# Nanobody mutations at a charged helical site on ORC1-type DNA replication protein 3

The site on ORC1-type DNA replication protein 3 from Halobacterium salinarum posed a problem of mixed chemistry. Its helices and loops placed acidic side chains beside arginines and nonpolar groups, so a binder had to cover greasy surface while accommodating charges of both signs.

Target sequence: MVKGTPLSGKSLLFALTRLDRNNPEKEWFRTSEIHEVYQTVARDVEVEPKGYNRALELLNKHVTTGVLESKKKERGDQGKFRSYSLQGDVESTRTGLINSTPELQTLMGW

Starting nanobody: DVQLVESGGGLVQPGGSLRLSCVASGFDLNLFIMGWVRQAPGKGLEWVSDIRFTGKTDYADSVKGRFAISRDNAKNTLYLQMNRLKPEDTAVYYCARHSYAGGGSGGLSIKIAGQGTQVTVSS

Co-folded model of the target and the binder:
């Protein structure tokens, strides 16, 4: 449930839904991938996008609420990073965002 | 492997027109802020125009009313229509994928750019 989530947390989730729809064969997206697309959403609906560390915190809150699942890539190649997967239907998630987030309603066609 | 490839530059007389193209590969341009920047001889990079994923456009004052940015998402291609060209438009034009750097007017930084295409406006 995305009610009560700050706008940036909702914008990050919307950005993930855009990535997910554009990449139907991919389940897991790195924080950096989500954050890059989030910046394009935030420019339209926020005064200033949140930085990488704040975005990580907000994505992890979505893990706590069960909207996302996360995993850490094991060390062994170039270090470690966190990835996220949407738990549930993309369209249901987008519907929930519209119902709770007036700022995103004009973007839902995208 | 992400790549941007510009084309369509050339030599043109003042008052003429050119249409630049930029083909993106390795990513979908509809997920990002895309734009054009230019570099005149001996000068730094100058922002020209950008287009948001919603289709909203912005232009530098020096090109407003003369240049039009557009895109074709199905072809993953960005365009810049340049009309009423002036000698001061002479530059290498780069297609760019931007990220929002925060703060300030524009608040954009170049994440990825192509190799550029030369536009020369001369008699």
């Amino acid at each position: 449930m995305v009610k009560g989530t700050p706008l940036s947390g909702k914008s990050l989730l919307f950005a993930l839904t855009r990535l997910d729809r554009n990449n139907p064969e991919k389940e897991w997206f790195r924080t950096s991938e989500i954050h890059e697309v989030y910046q394009t959403v935030a420019r339209d609906v926020e005064v200033e996008p949140k930085g990488y560390n704040r975005a990580l915190e907000l994505l992890n809150k979505h893990v706590t609420t069960g909207v996302l699942e996360s995993k850490k890539k094991e060390r062994g190649d170039q270090g470690k990073f966190r990835s996220y997967s949407l738990q549930g239907d993309v369209e249901s998630t987008r519907t929930g965002l519209i119902n709770s987030t007036p700022e995103l309603q004009t973007l839902m066609g995208w | 492997d992400v790549q941007l490839v510009e084309s369509g530059g050339g030599l043109v007389q003042p008052g003429g027109s050119l249409r630049l193209s930029c083909v993106a590969s390795g990513f979908d341009l509809n997920l990002f802020i895309m734009g054009w920047v230019r570099q005149a001889p001996g000068k730094g990079l100058e922002w020209v125009s950008d287009i948001r994923f919603t289709g909203k456009t912005d232009y530098a004052d020096s090109v407003k009313g003369r240049f039009a940015i557009s895109r074709d998402n199905a072809k993953n291609t960005l365009y810049l229509q340049m009309n009423r060209l002036k000698p001061e438009d002479t530059a290498v034009y780069y297609c760019a994928r931007h990220s929002y750097a925060g703060g300030g007017s524009g608040g954009l930084s170049i994440k990825i750019a192509g190799q550029g295409t030369q536009v020369t406006v001369s008699s």

All structures and binding outcomes described here were computed, not measured. Numbering ran sequentially along each chain, without an antibody scheme. Each variant carried mutations in the binder and was compared with its parent, the best design up to that point, which stayed in place unless a replacement is stated.

## 1. Positions 30, 32 and 52

The first variant changed asparagine 30 to tyrosine, phenylalanine 32 to histidine and arginine 52 to glutamine. Asn30 had hydrogen-bonded to target Arg18 and Asn22, Phe32 had covered target Glu36 and Val37, and Arg52 had paired with target Asp44 beside Arg43.

Predicted affinity fell sharply, and no reliable binding arrangement emerged. Lost packing and polar bonds may both have contributed.

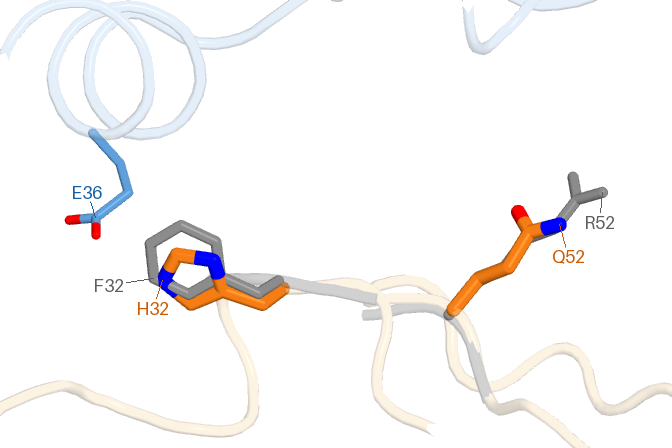
Phenylalanine 32 to histidine and arginine 52 to glutamine near target Glu36, with the parent overlaid on the new pose (old side chains gray, new orange, target blue). Here and below, any dashes link polar atoms that lie close in one sampled model; some don't hold up in repeat predictions, and the text doesn't count them.

## 2. Positions 33, 54 and 108

This variant combined isoleucine 33 to glutamate, threonine 54 to isoleucine and leucine 108 to isoleucine. On the target, Ile33 had touched Thr40 and Arg43, Thr54 had met Trp110, and Leu108 had grazed Arg43.

It outperformed the parent in silico and replaced it. Glu33 formed a salt bridge with target Arg43, Ile108 rested against the same arginine, and Ile54 touched target Asp44 and Trp110. A closer fit around Arg43 may have helped, but no single mutation could be credited.

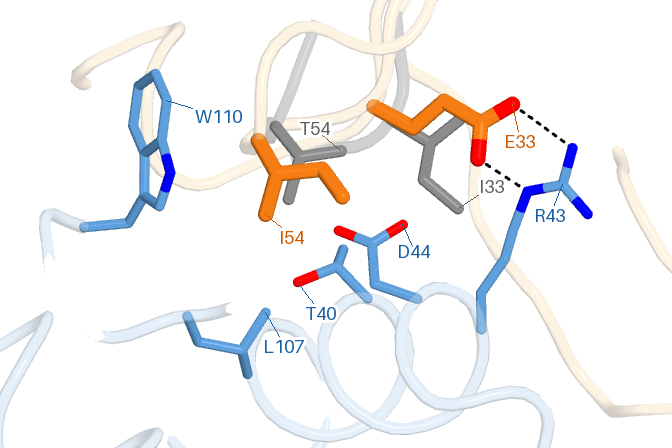
Threonine 54 to isoleucine and isoleucine 33 to glutamate, with target Thr40, Arg43, Asp44 and Trp110.

## 3. Positions 101 and 105

Alanine 101 to asparagine was paired with serine 105 to aspartate. Ala101 had only brushed target Gln39, Glu48 and Pro49, as Ser105 had target Arg43.

The variant was a poorer predicted binder. Neither new residue held a steady contact, and binder Asp28 lost its hydrogen bond to target Asn22. Extra negative charge may have been unfavorable near this acidic surface.

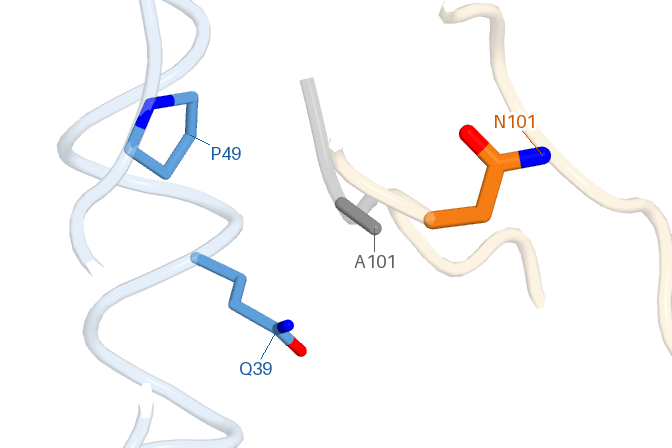
Alanine 101 to asparagine, with target Gln39 and Pro49.

## 4. Positions 31 and 53

The mutations were leucine 31 to aspartate and phenylalanine 53 to isoleucine. Leu31 had lain against target Arg18 and Asn22, with backbone hydrogen bonds to Arg18 and Thr40. Phe53 had sat among target Arg18, Thr40, Val41, Asp44, Leu107 and Trp110.

The pair was predicted to impair binding severely, and the nanobody could not be placed with confidence. Adding a charge while removing the ring probably disrupted nonpolar packing.

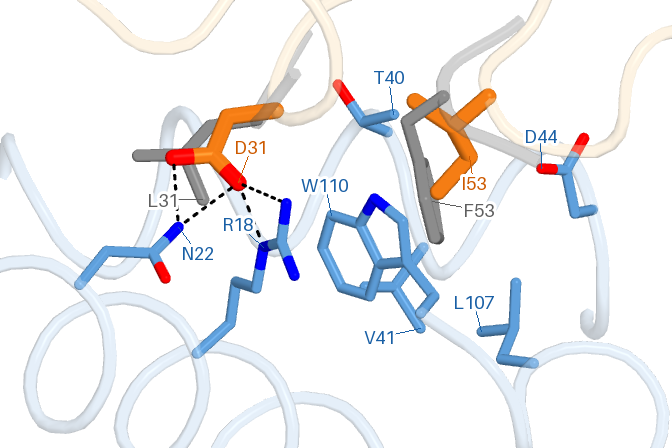
Phenylalanine 53 to isoleucine and leucine 31 to aspartate, with target Arg18, Asn22, Thr40, Val41 and Trp110.

## 5. Positions 30, 31 and 100

This variant changed asparagine 30 to tyrosine, leucine 31 to valine and tyrosine 100 to asparagine. The first two residues had engaged target Arg18 and Asn22. Tyr100 had touched target Arg43 and Pro49 and made a backbone hydrogen bond to Gln39.

It greatly underperformed in silico and yielded no dependable pose. Reshaping two binding loops at once plausibly removed too much support.

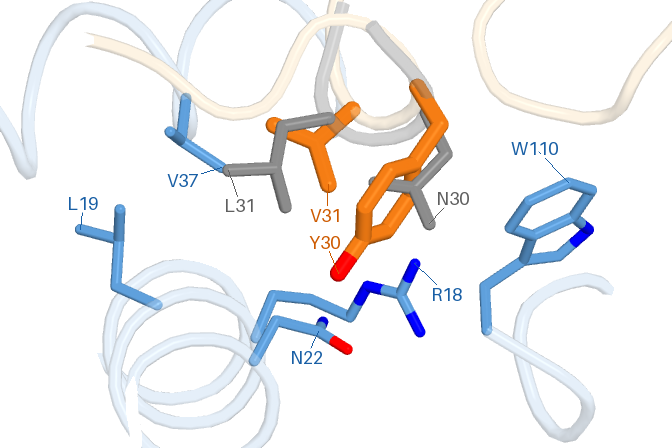
Leucine 31 to valine and asparagine 30 to tyrosine, with target Arg18, Leu19 and Asn22.

## 6. Positions 28 and 108

Aspartate 28 to histidine accompanied isoleucine 108 to glutamate. Asp28 had hydrogen-bonded to target Asn22, and Ile108 had leaned on target Arg43.

Predicted affinity fell. His28 bonded to the backbone of target Asn22, but Glu108 found no stable partner, and binder Tyr100 shifted from target Gln39 and Arg43 toward Glu36 and Thr40. Reduced packing around Arg43 was a possible cause.

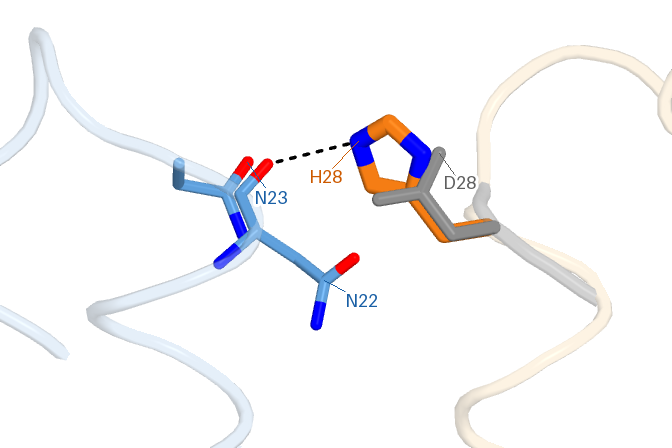
Aspartate 28 to histidine, with target Asn22 and Asn23.

## 7. Position 103

The sole mutation was glycine 103 to histidine. Gly103 had made a backbone hydrogen bond to target Glu48.

Predicted binding was essentially unchanged, and the parent was kept. His103 retained that bond and added another, along with packing against Glu48. Such contacts may have gained little because they competed with water.

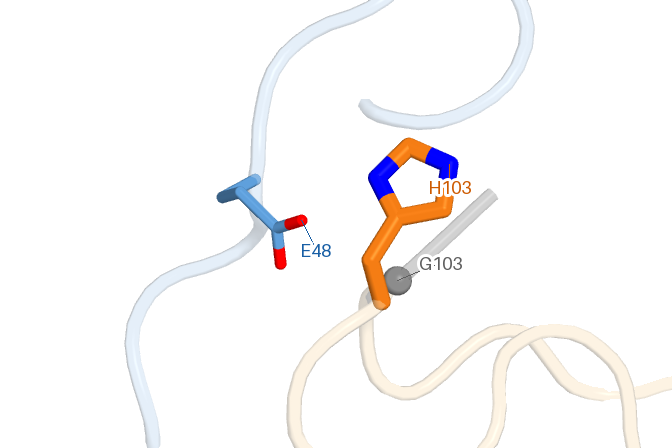
Glycine 103 to histidine, with target Glu48.

## 8. Positions 54 and 105

Isoleucine 54 to threonine, a reversion, came with serine 105 to lysine. Ile54 had contacted target Asp44 and Trp110, while Ser105 had scarcely reached target Arg43.

Predicted affinity rose, and the variant became the parent. Thr54 kept the packing and hydrogen-bonded to target Asp44, and binder Asp50 gained a salt bridge with target Arg43. Lys105 had no persistent contact, though its charge might have complemented the acidic target from a distance.

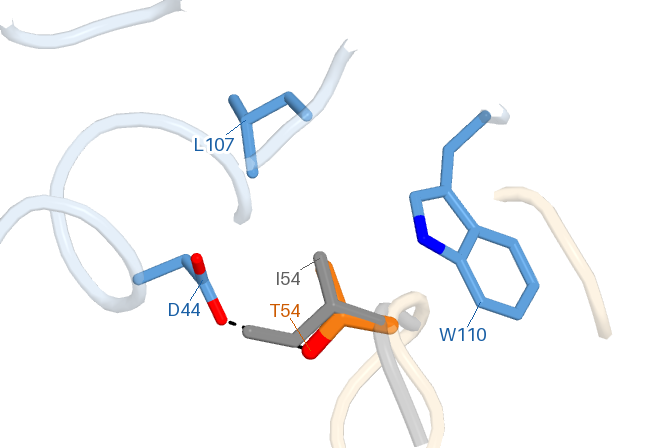
Isoleucine 54 to threonine, with target Asp44, Leu107 and Trp110.

## 9. Positions 31, 54 and 56

The variant carried leucine 31 to aspartate, threonine 54 to phenylalanine and lysine 56 to asparagine. Leu31 had contacted target Arg18, Asn22 and Thr40. Thr54 had hydrogen-bonded to target Asp44, with which Lys56 had formed a salt bridge.

It was a far poorer predicted binder, with no convincing docked structure. Both variants containing Asp31 had now fared badly, although losing the bonds to target Asp44 could also have mattered.

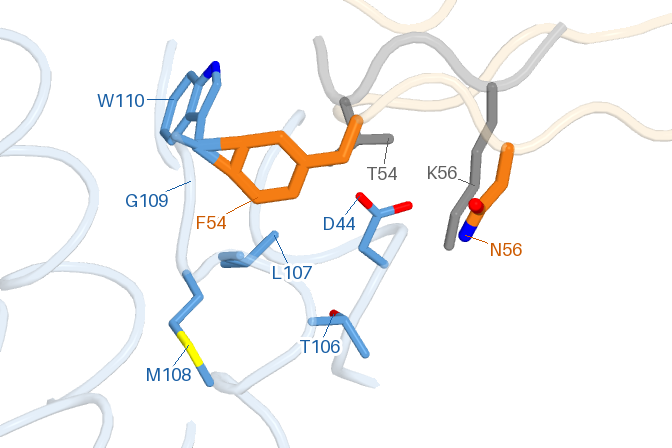
Threonine 54 to phenylalanine and lysine 56 to asparagine, with target Asp44, Leu107 and Trp110.

## 10. Positions 100, 102 and 108

Tyrosine 100 to alanine was combined with glycine 102 to asparagine and isoleucine 108 to glutamate. On the target, Tyr100 had engaged Gln39, Arg43 and Pro49, Gly102 had skimmed Glu48 and Pro49, and Ile108 had touched Arg43.

Predicted affinity dropped steeply. Ala100 and Glu108 now lay against target Glu36, bringing two acids together, and Asn102 lacked a steady partner. Binder Asp50 and Thr54 lost their bonds to the target. Repulsion and the missing ring probably disturbed the wider interface.

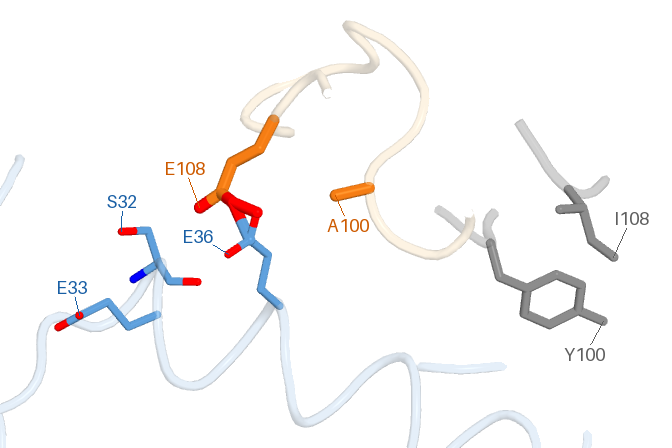
Tyrosine 100 to alanine and isoleucine 108 to glutamate near target Ser32, Glu33 and Glu36, with the parent overlaid on the new pose.

## 11. Position 54

Threonine 54 to isoleucine was made alone. Thr54 had touched target Asp44 and Trp110 and hydrogen-bonded to the former.

The variant roughly matched the parent in silico and was not adopted. Ile54 preserved the packing, but the hydrogen bond disappeared, as did the bridge from binder Asp50 to target Arg43. This suggested that neither was essential, and that Lys105 had contributed to the gain in variant 8.

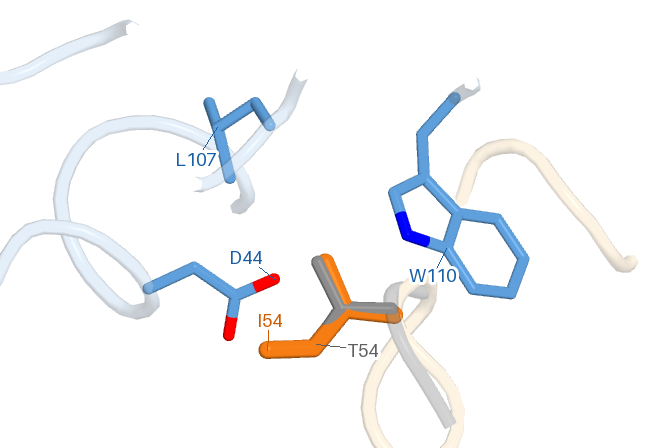
Threonine 54 to isoleucine, with target Asp44, Leu107 and Trp110.

## 12. Position 108

Isoleucine 108 to glutamine altered a residue that had rested on target Arg43.

The mutation was predicted to impair binding. Gln108 touched and hydrogen-bonded to that arginine, which lost its packing with binder Glu33 and its bridge to binder Asp50. The new bond apparently did not repay the disturbance.

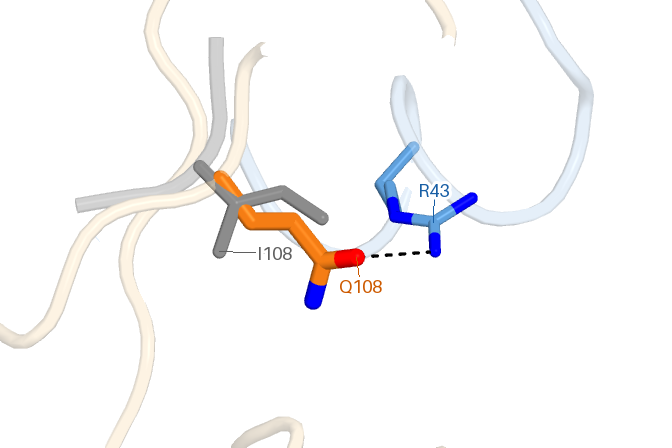
Isoleucine 108 to glutamine, with target Arg43.

## 13. Position 101

Alanine 101 to isoleucine enlarged a side chain at the fringe of target Gln39, Glu48 and Pro49.

Predicted affinity held about level, so the parent remained. Ile101 made the same glancing contacts, suggesting that its added bulk buried little surface.

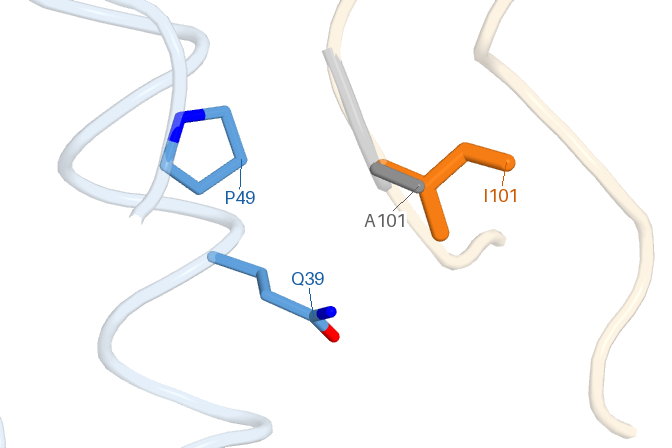
Alanine 101 to isoleucine, with target Gln39 and Pro49.

## 14. Position 53

Phenylalanine 53 to glutamine replaced the ring lying among target Arg18, Thr40, Val41, Asp44, Leu107 and Trp110.

The variant underperformed in silico. Gln53 hydrogen-bonded to target Arg18 and Asp44 but no longer reached Val41, Leu107 or Trp110, and binder Asn30 and Leu31 lost backbone bonds. Polar bonding seemed a poor substitute for filling this hydrophobic pocket.

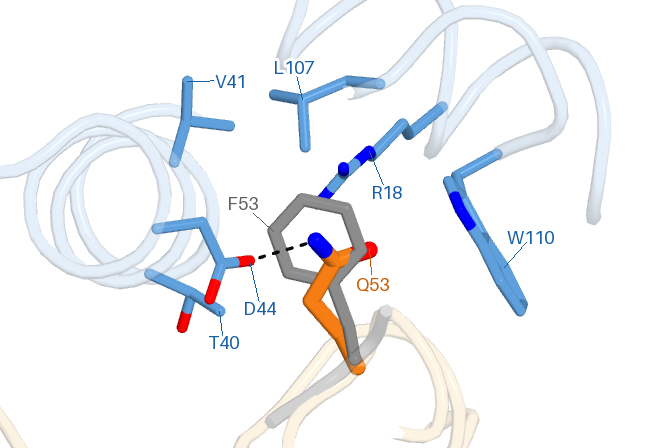
Phenylalanine 53 to glutamine, with target Arg18, Val41, Asp44, Leu107 and Trp110.

## 15. Positions 28, 52 and 103

The mutations were aspartate 28 to lysine, arginine 52 to asparagine and glycine 103 to serine. The old residues had bonded to target Asn22, Asp44 and Glu48, respectively.

The result was a much poorer predicted binder whose placement was uncertain. Arg52 had also been replaced in variant 1, which made its lost salt bridge a plausible but unproven cause.

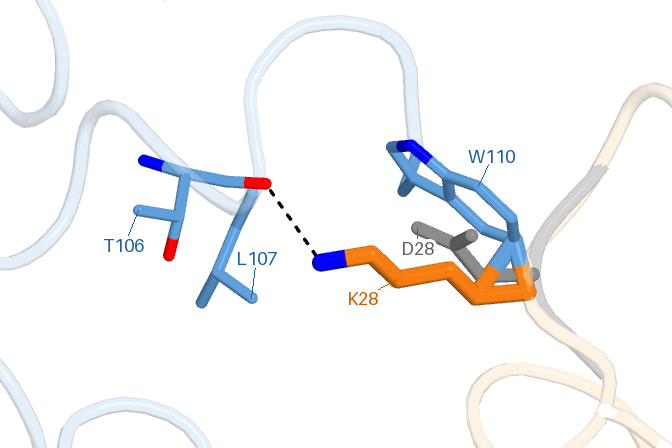
Aspartate 28 to lysine near target Thr106, Leu107 and Trp110, with the parent overlaid on the new pose.

## 16. Position 54

Threonine 54 to histidine changed a residue that had hydrogen-bonded to target Asp44 and touched Trp110.

Predicted affinity declined. His54 retained these interactions and also reached target Leu107, so the contacts did not explain the result.

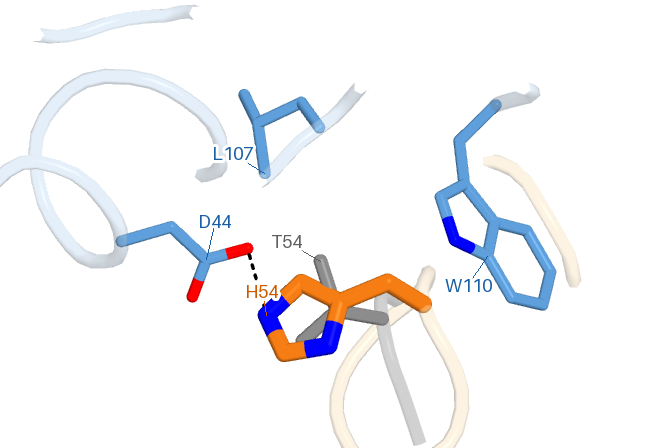
Threonine 54 to histidine, with target Asp44, Leu107 and Trp110.

## 17. Position 33

Glutamate 33 to leucine replaced a side chain that had lain along target Arg43 and formed a salt bridge with it.

The mutation was predicted to improve binding slightly and was carried forward. Leu33 still touched the arginine, which gained a bridge to binder Asp58 and lost contact with binder Ile108. Binder Arg52 paired with target Glu46. Leucine may have covered the hydrocarbon stem of Arg43 while nearby aspartates satisfied its charge.

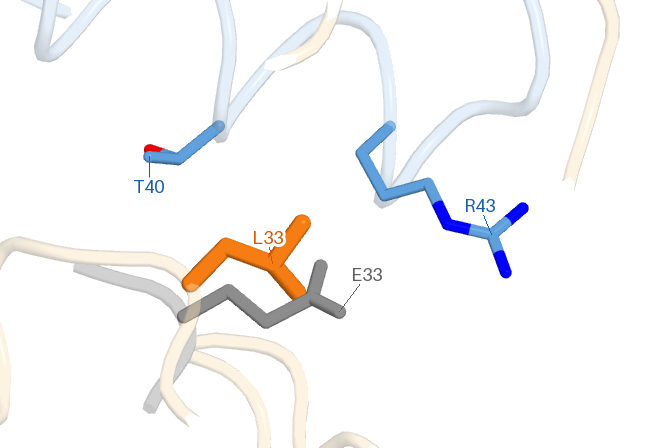
Glutamate 33 to leucine, with target Thr40 and Arg43.

## 18. Positions 54 and 101

Threonine 54 to alanine was paired with alanine 101 to leucine. Thr54 had touched and hydrogen-bonded to target Asp44, and Ala101 had grazed target Glu48 and Pro49.

This variant underperformed the parent in silico. Ala54 made a backbone bond to target Asp44 and touched Trp110, while Leu101 stayed peripheral. Because isoleucine had been tolerated at 101, trimming residue 54 seemed the likelier cause, though it was not isolated.

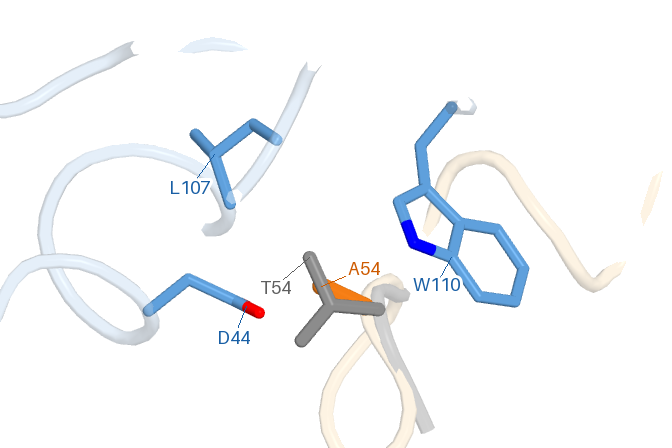
Threonine 54 to alanine, with target Asp44, Leu107 and Trp110.

## 19. Positions 32 and 53

Phenylalanine 32 to arginine accompanied phenylalanine 53 to valine. Phe32 had covered target Glu36 and Val37, and Phe53 had filled the pocket lined by target Val41, Leu107 and Trp110.

Predicted affinity fell markedly, and no trustworthy pose remained. Removing both rings probably stripped away much of the hydrophobic contact.

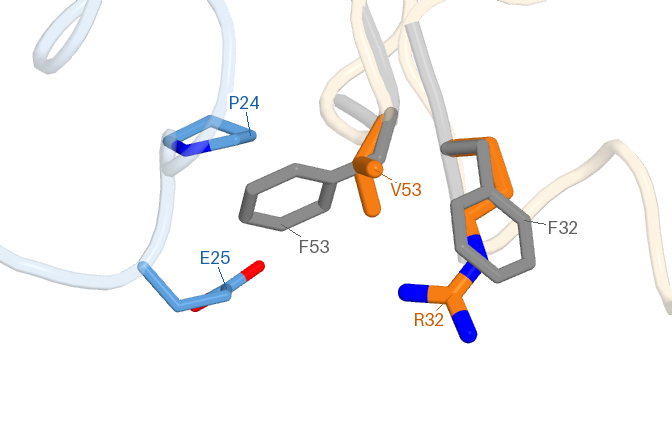
Phenylalanine 53 to valine and phenylalanine 32 to arginine near target Pro24 and Glu25, with the parent overlaid on the new pose.

## The best design and what the predictions favored

Variant 17 was the best overall and a far better predicted binder than the starting nanobody. It carried isoleucine 33 to leucine, serine 105 to lysine and leucine 108 to isoleucine, and its interface was modelled with confidence.

Final sequence: DVQLVESGGGLVQPGGSLRLSCVASGFDLNLFLMGWVRQAPGKGLEWVSDIRFTGKTDYADSVKGRFAISRDNAKNTLYLQMNRLKPEDTAVYYCARHSYAGGGKGGISIKIAGQGTQVTVSS

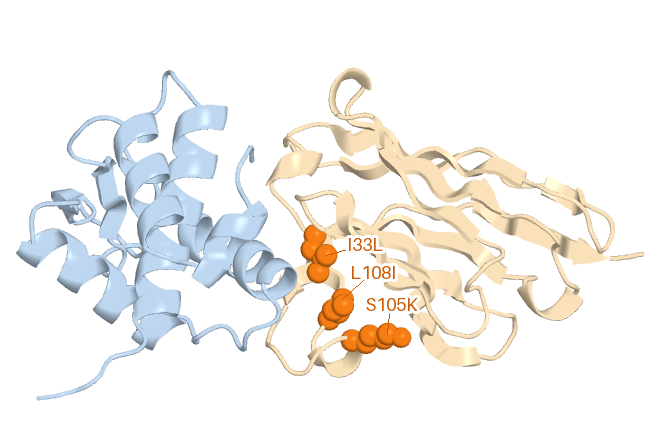
The whole final complex, with the target pale blue, the binder pale orange and side chains that differ from the start as orange spheres.

The predictions favored an aromatic ring at binder position 53, seated against target Val41, Leu107 and Trp110. Binder Leu31, Phe32 and Tyr100 extended the packing, although they were mutated only in combinations. Around target Arg43, leucine at binder position 33 was slightly preferred to glutamate, and isoleucine at 108 was preferred to glutamine, with binder Asp50 and Asp58 supplying the countercharge. Threonine or isoleucine suited position 54.

Polar contacts completed the modelled interface. Binder Asp28 and Asn30 bonded to target Asn22, binder Arg52 and Lys56 paired with target Glu46, and binder Arg97 and Lys111 paired with target Glu36. Lysine at binder position 105 appeared helpful despite lacking a fixed partner, whereas added bulk at 101 or 103 brought no gain. The predictions argued against replacing Phe53, putting histidine at 54 or trading nonpolar packing for hydrogen bonds. On the weaker evidence of combined mutations, they also disfavored removing Arg52 or placing acids at binder positions 31, 105 and 108.